# Side-chain replacements in a minibinder against an anti-sigma factor antagonist

The target was an anti-sigma factor antagonist from Phycisphaerae.

Target sequence: MSEETSVIKISEDGDVKKVAFSQPNIIDETTIHQIGKDVLALIDGFERPKLLISFHGVQHMSSAALGVLITCHNRVRVKNGQLYLCDISKQIFEIFKITKLNKMFQIVDTTDVAMKSFK

Starting minibinder: NKKIIKKIIKLFDFFADLLKDEVKKLKKAKSKEEIEEAIENAETYIDLLVDAVEDVIKEEREEEKQ

Predicted complex (target, then binder):
């Protein structure tokens, strides 16, 4: 039996929920499904959720992983919450640009900037 | 040209994978909420794809004029 490993880390700073990734490659479909369930449960637990997702250390993401982000965006929007993404590498940001995800998401450079952006 | 076609193929591949995921969710959906979420996601993917393809085509036309 392999040791269970957390792929995301959840923390709090005030009323902001912070999600970070523990792995550089977010590609495995089973892992991505679990990430989706965990983050969506976090979103559903609050009215007007404030969510920050940091991509520090993330080098590759599959289309499925990006699809989870889109679902999170839509659900946060329905709940009148706020979602910021930060620490996105140059390589991943190019994917965001060509797919127009950069226009859909609120993207800032660092966690510190994101924390100042929440209302 | 070949560069434009390559970009469009990559965009189609990317969003086709996402749409296939929503089809799988619809096949397993048991609630109205699950169905509505999958449709909203699919609509988002289609809107993004159209916008992205339009930009690729506009970018190529501007290069041809120069």
């Amino acid at each position: 039996m392999s040791e269970e490993t957390s792929v995301i880390k959840i923390s709090e700073d005030g009323d902001v929920k912070k999600v970070a990734f523990s792995q550089p490659n977010i590609i495995d479909e089973t892992t991505i499904h679990q990430i989706g369930k965990d983050v969506l449960a976090l979103i559903d637990g609050f009215e007007r959720p404030k969510l920050l997702i940091s991509f520090h250390g993330v080098q590759h993401m599959s289309s499925a992983a990006l699809g989870v982000l889109i679902t999170c965006h839509n659900r946060v929007r329905v709940k009148n919450g706020q979602l910021y993404l930060c620490d996105i590498s140059k390589q991943i940001f190019e994917i965001f640009k060509i797919t127009k995800l950069n226009k859909m998401f609120q993207i800032v450079d660092t966690t510190d900037v994101a924390m100042k952006s929440f209302k | 040209n070949k560069k434009i076609i390559k970009k469009i193929i990559k965009l189609f591949d990317f969003f086709a994978d996402l749409l296939k995921d929503e089809v799988k969710k619809l096949k397993k959906a048991k609630s109205k909420e699950e169905i509505e979420e999958a449709i909203e996601n699919a609509e988002t993917y289609i809107d993004l794809l159209v916008d992205a393809v339009e930009d690729v085509i506009k970018e190529e036309r501007e290069e041809e004029k120069q």

All structures and binding outcomes described here were computed, and none was measured experimentally.

## 1. F15W, K25G and E40F

In the binder's first helix, Phe15 rested on target Thr99 and Lys25 grazed Thr71. In its second, Glu40 met target Asn74 and paired with Arg77. The three replacements were predicted to be tolerated, without gain, and were not kept. Trp15 additionally reached target Ile70, Gly25 made no stable contact, and Phe40 traded the salt bridge for packing on Val78. Gains and losses may have cancelled.

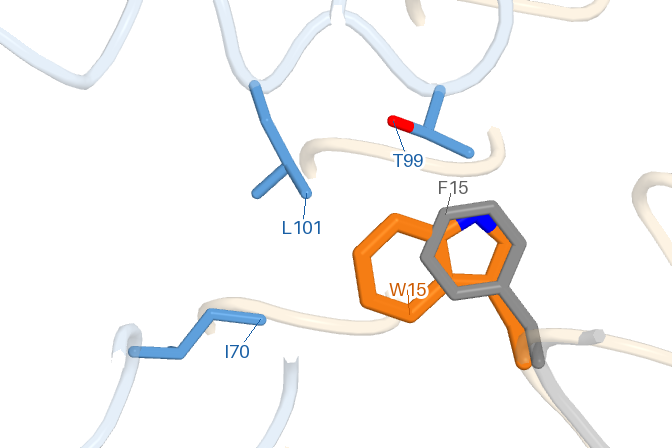
F15W near target Ile70, Thr99 and Leu101, with the old side chain gray, the new one orange and target residues blue. The close-ups each come from a single predicted structure, whose polar contacts are dashed; only those that persist from model to model count as bonds in the text.

## 2. F14H, F15K, Y45H and A52E

Binder Phe14 lay against target Ser63, Leu66 and Thr99, Phe15 against Thr99, Tyr45 against Ile70, and Ala52 against Lys100. The calculation strongly disfavored this variant, which was discarded. It could not be placed reliably on the target, plausibly because three aromatic packing residues became more polar at once.

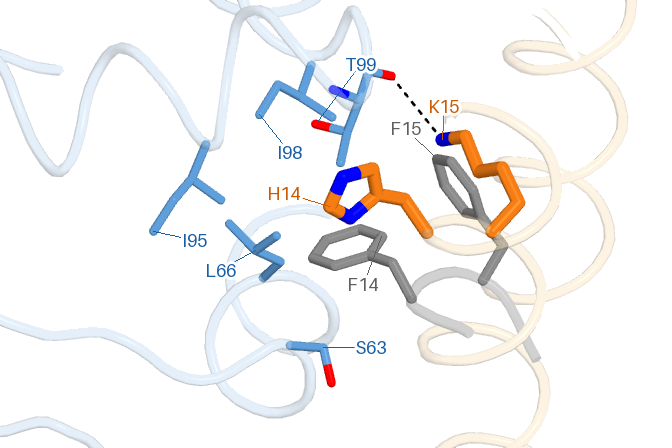
F14H and F15K with target Ser63, Leu66, Ile95, Ile98 and Thr99.

## 3. F15Y, D21R and T44I

Binder Phe15 touched target Thr99, Asp21 sat near the similarly charged Glu29, and Thr44 contacted Ile70. Together the replacements were predicted to boost binding greatly, and this variant became the parent.

The Tyr15 hydroxyl hydrogen-bonded to the backbone of target Thr99. Arg21 formed a salt bridge with target Glu29 and lay against Ala64, while Ile44 packed against Asn74. Turning repulsion into attraction and adding a hydrogen bond both offered plausible explanations, but their contributions were not separated.

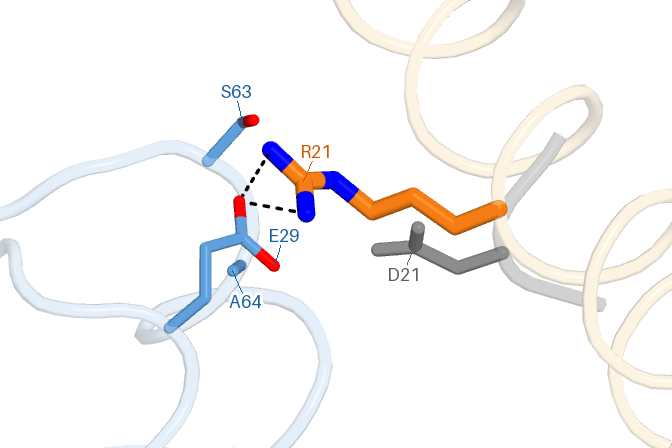
D21R beside target Glu29, Ser63 and Ala64.

## 4. N41D, I44V and E59K

Along the parent's second helix, Asn41 brushed target Thr71, Ile44 leaned on Asn74, and Glu59 paired with Lys100. This combination was expected to hurt considerably and was dropped. Asp41 remained peripheral, the shorter Val44 only skimmed the target, and Lys59 put a positive charge beside target Lys100. Repulsion and looser packing probably both mattered.

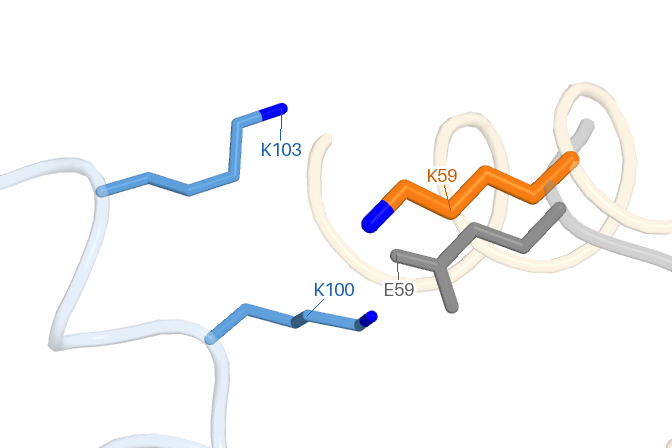
E59K beside target Lys100 and Lys103.

## 5. F14Y, N41L and D55P

Binder Phe14 contacted target Ser63, Leu66, Thr99 and Leu101. Asn41 scarcely reached target Thr71, and Asp55 touched Lys100 and formed a salt bridge with Lys103. The variant was computed to be highly unfavorable, so the parent stood.

Tyr14 exchanged target Leu101 for Ile95, Leu41 settled on Thr71, and Pro55 lost the salt bridge. Proline lacks the amide hydrogen needed within a helix and may have distorted it, which could also explain why binder Glu59 parted from target Lys100.

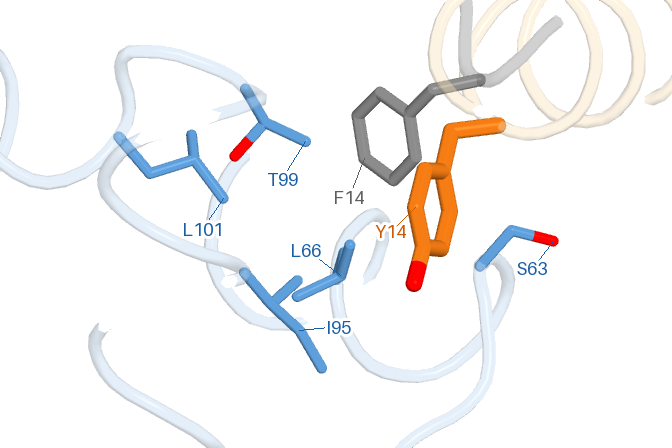
F14Y among target Ser63, Leu66, Ile95, Thr99 and Leu101.

## 6. D47E

Asp47, in the binder's second helix, had no persistent contact with the target. Lengthening it was predicted to make no appreciable difference, and the parent was retained. Glu47 carried the same charge and likewise found no partner.

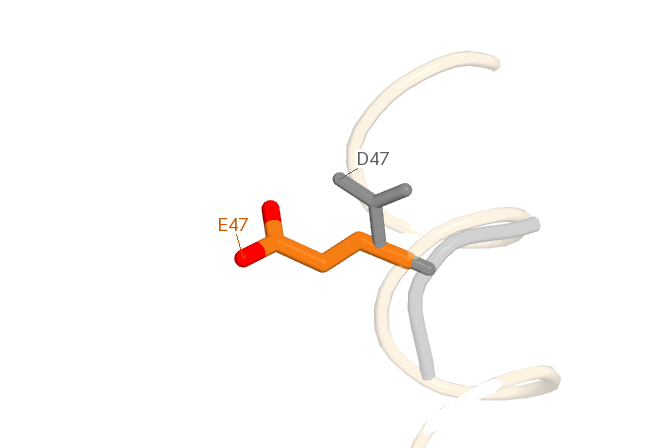
D47E, with no target residue near enough to be drawn.

## 7. L18S, N41W, A52W and D55W

Binder Leu18 rested on target Ser63, Asn41 grazed Thr71, Ala52 touched Lys100, and Asp55 engaged both Lys100 and Lys103. These replacements were predicted to be severely damaging and were rejected. No dependable binding arrangement emerged. Three bulky tryptophans may have crowded the interface while serine removed nonpolar surface.

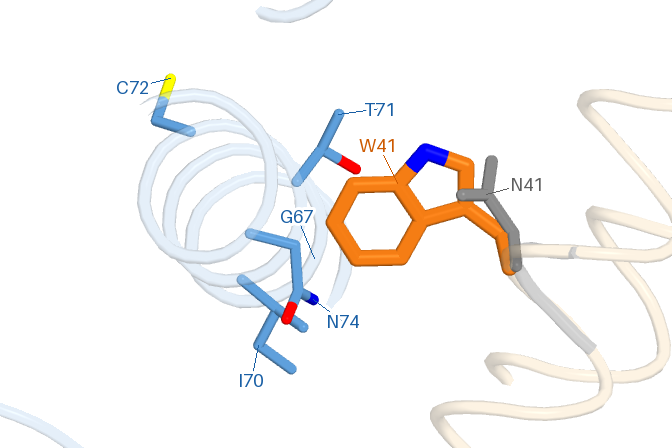
N41W, overlaid on the parent's pose, with target Gly67, Ile70, Thr71, Cys72 and Asn74.

## 8. F14L

Binder Phe14 occupied the patch formed by target Ser63, Leu66, Thr99 and Leu101. Leucine alone was predicted to diminish binding sharply, and phenylalanine stayed. Leu14 no longer reached target Leu101, and binder Lys10, Leu18 and Leu48 lost contacts too. Hydrophobicity was apparently insufficient: the broad, flat ring seemed to help seat the surrounding interface.

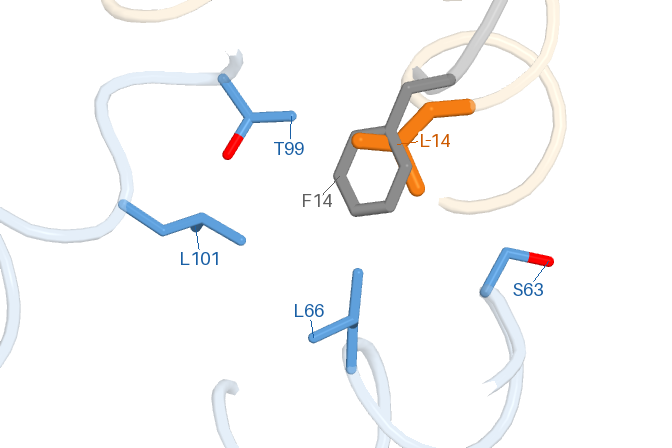
F14L with target Ser63, Leu66, Thr99 and Leu101.

## 9. I9V, K32R, I44T and V56A

Binder Ile9 and Lys32 had no lasting target contacts, Ile44 lay on target Asn74, and Val56 just reached Lys100. The calculation disfavored the variant, and it was set aside. Val9 and Arg32 stayed clear of the target, and Ala56 lost touch with it. Thr44 contacted target Ile70 and hydrogen-bonded to Asn74, but binder Phe14 and Leu48 each lost a hydrophobic partner, perhaps outweighing that bond.

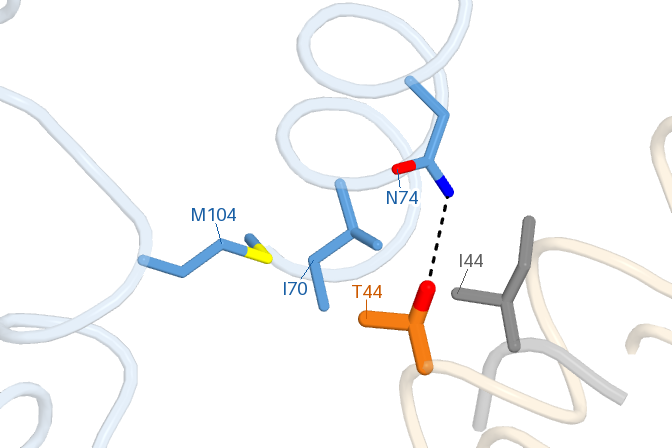
I44T near target Ile70, Asn74 and Met104.

## 10. D55E

Binder Asp55 lay against target Lys100 and Lys103, forming a salt bridge with the latter. Glutamate was computed to be neutral and was not adopted here. It reproduced the same contacts, presumably because flexible lysines could accommodate either length of acid.

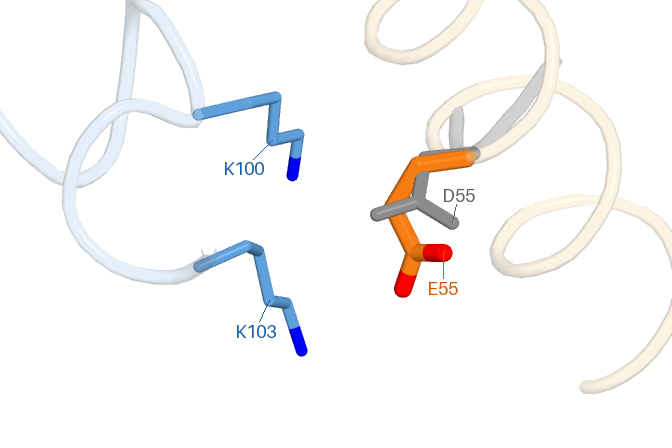
D55E with target Lys100 and Lys103.

## 11. L48Y

Leu48, in the binder's second helix, packed against target Ile70 and Met104. Tyrosine was predicted to be advantageous, making this variant the new parent. Tyr48 kept both contacts, extended to target His73 and Asn74, and hydrogen-bonded to His73 and the Asn74 backbone. A nonpolar ring with a polar tip seemed well matched to a hydrophobic patch with a polar rim.

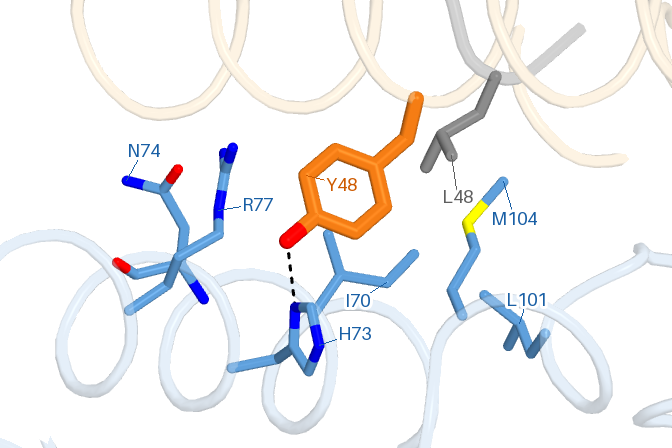
L48Y with target Ile70, His73, Asn74, Arg77, Leu101 and Met104.

## 12. V56A

In the new parent, Val56 packed against target Lys100. Shortening it was expected neither to help nor to hurt, and valine was kept. Ala56 only brushed the lysine, suggesting that this packing contributed little and that the loss in variant 9 arose from other replacements.

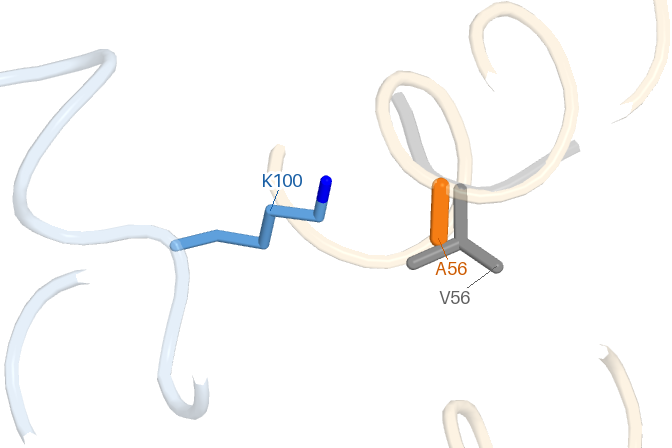
V56A beside target Lys100.

## 13. E40Q

Binder Glu40 made glancing contact with target Arg75. Removing its charge left predicted binding essentially unchanged, and the replacement was not carried forward. Gln40 had no stable partner, consistent with a dispensable interaction at the edge of the site.

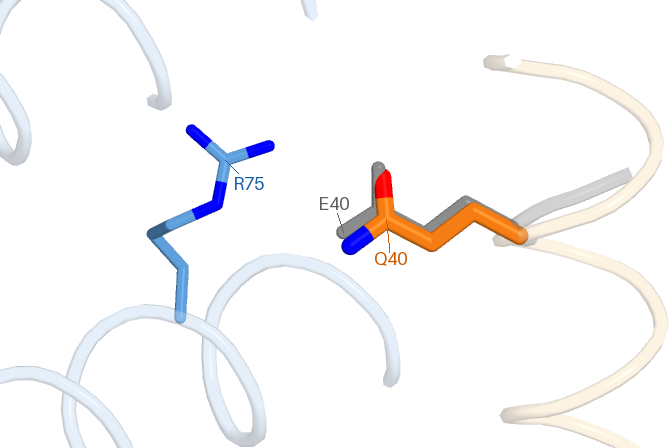
E40Q near target Arg75.

## 14. I44F, Y48L and D55W

Binder Ile44 touched target Asn74, Tyr48 spanned Ile70, His73, Asn74 and Met104, and Asp55 paired with Lys100. This set was strongly disfavored by the calculation and abandoned. Phe44 took over the tyrosine's packing partners but could not supply its hydrogen bonds, nor could Leu48. Trp55 touched target Lys100 and Lys103 without a salt bridge. Added bulk apparently failed to compensate for lost polar interactions.

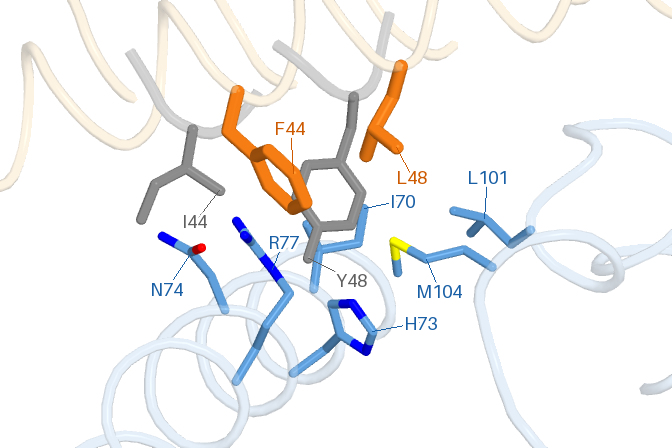
Y48L and I44F with target Ile70, His73, Asn74, Arg77, Leu101 and Met104.

## 15. L11I, D51M, D55E and V56Q

Binder Leu11 contacted target Thr99 and Asp51 skimmed Met104. Asp55 and Val56 both met target Lys100, the aspartate through a salt bridge. The variant was computed to be favorable and succeeded the parent.

Ile11 packed on target Lys100, Met51 on Met104 and Glu55 on Lys103, while Gln56 hydrogen-bonded to Lys100. Since D55E had been neutral earlier, the benefit more likely came from the others, perhaps the methionine pairing or the new hydrogen bond.

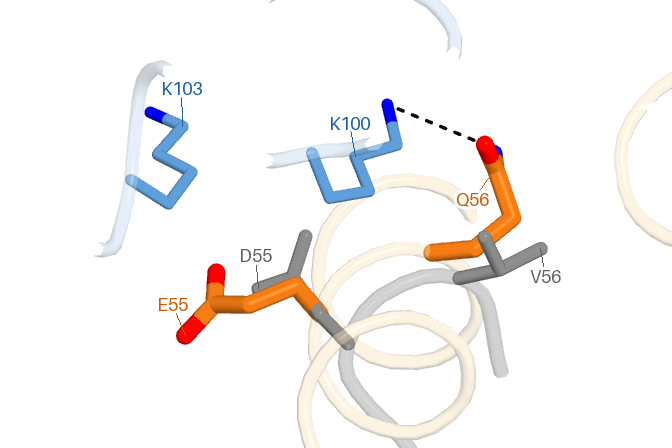
D55E and V56Q beside target Lys100 and Lys103.

## 16. Y15K

Binder Tyr15 hydrogen-bonded to the backbone of target Thr99. Lysine was expected to hurt substantially, and tyrosine remained. Lys15 lost that bond and merely grazed target Ile70, while binder Ile11, Leu18 and Glu40 also lost contacts. Because phenylalanine and tryptophan had both been accommodated here, losing the ring or introducing a charge probably mattered as well.

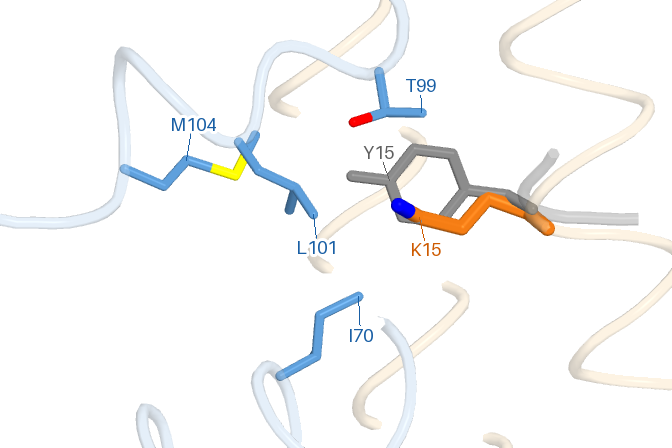
Y15K with target Ile70, Thr99, Leu101 and Met104.

## The final design and the target's preferences

Variant 15 was the best design, carrying L11I, F15Y, D21R, T44I, L48Y, D51M, D55E and V56Q. Its interface was modelled with confidence, and its predicted binding far exceeded that of the starting minibinder.

Final sequence: NKKIIKKIIKIFDFYADLLKREVKKLKKAKSKEEIEEAIENAEIYIDYLVMAVEEQIKEEREEEKQ

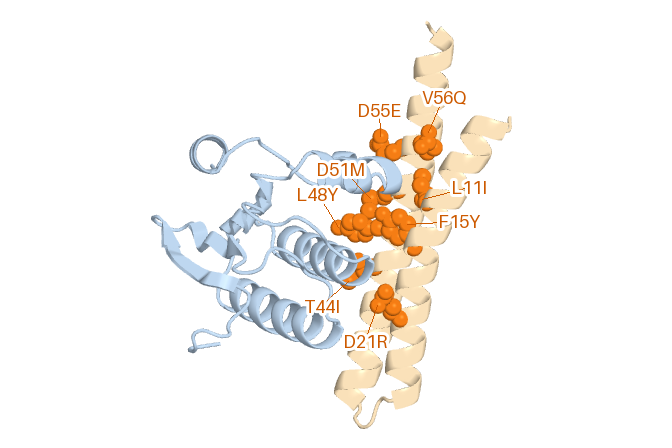
The final complex, with the target pale blue, the binder pale orange and side chains differing from the start as orange spheres.

The predictions favored an aromatic core on the binder: Phe14 over target Leu66, Ile70, Thr99 and Leu101, Tyr15 bonding to the Thr99 backbone, and Tyr48 bridging Ile70 and Met104 to His73. Single replacements supported each of these choices. Binder Leu18 and Tyr45 added packing around target Gly67.

Evidence for the surrounding positions came mainly from combined replacements. It favored binder Arg21 opposite target Glu29, Ile44 against Asn74, Met51 against Met104, and acids at 55 and 59 with Gln56 near Lys100 and Lys103. Binder positions 40 and 47 tolerated conservative changes. The calculations argued against leucine at 14 or lysine at 15 and, less directly, against like charges across the interface, proline within the second helix and tryptophans crowded along it.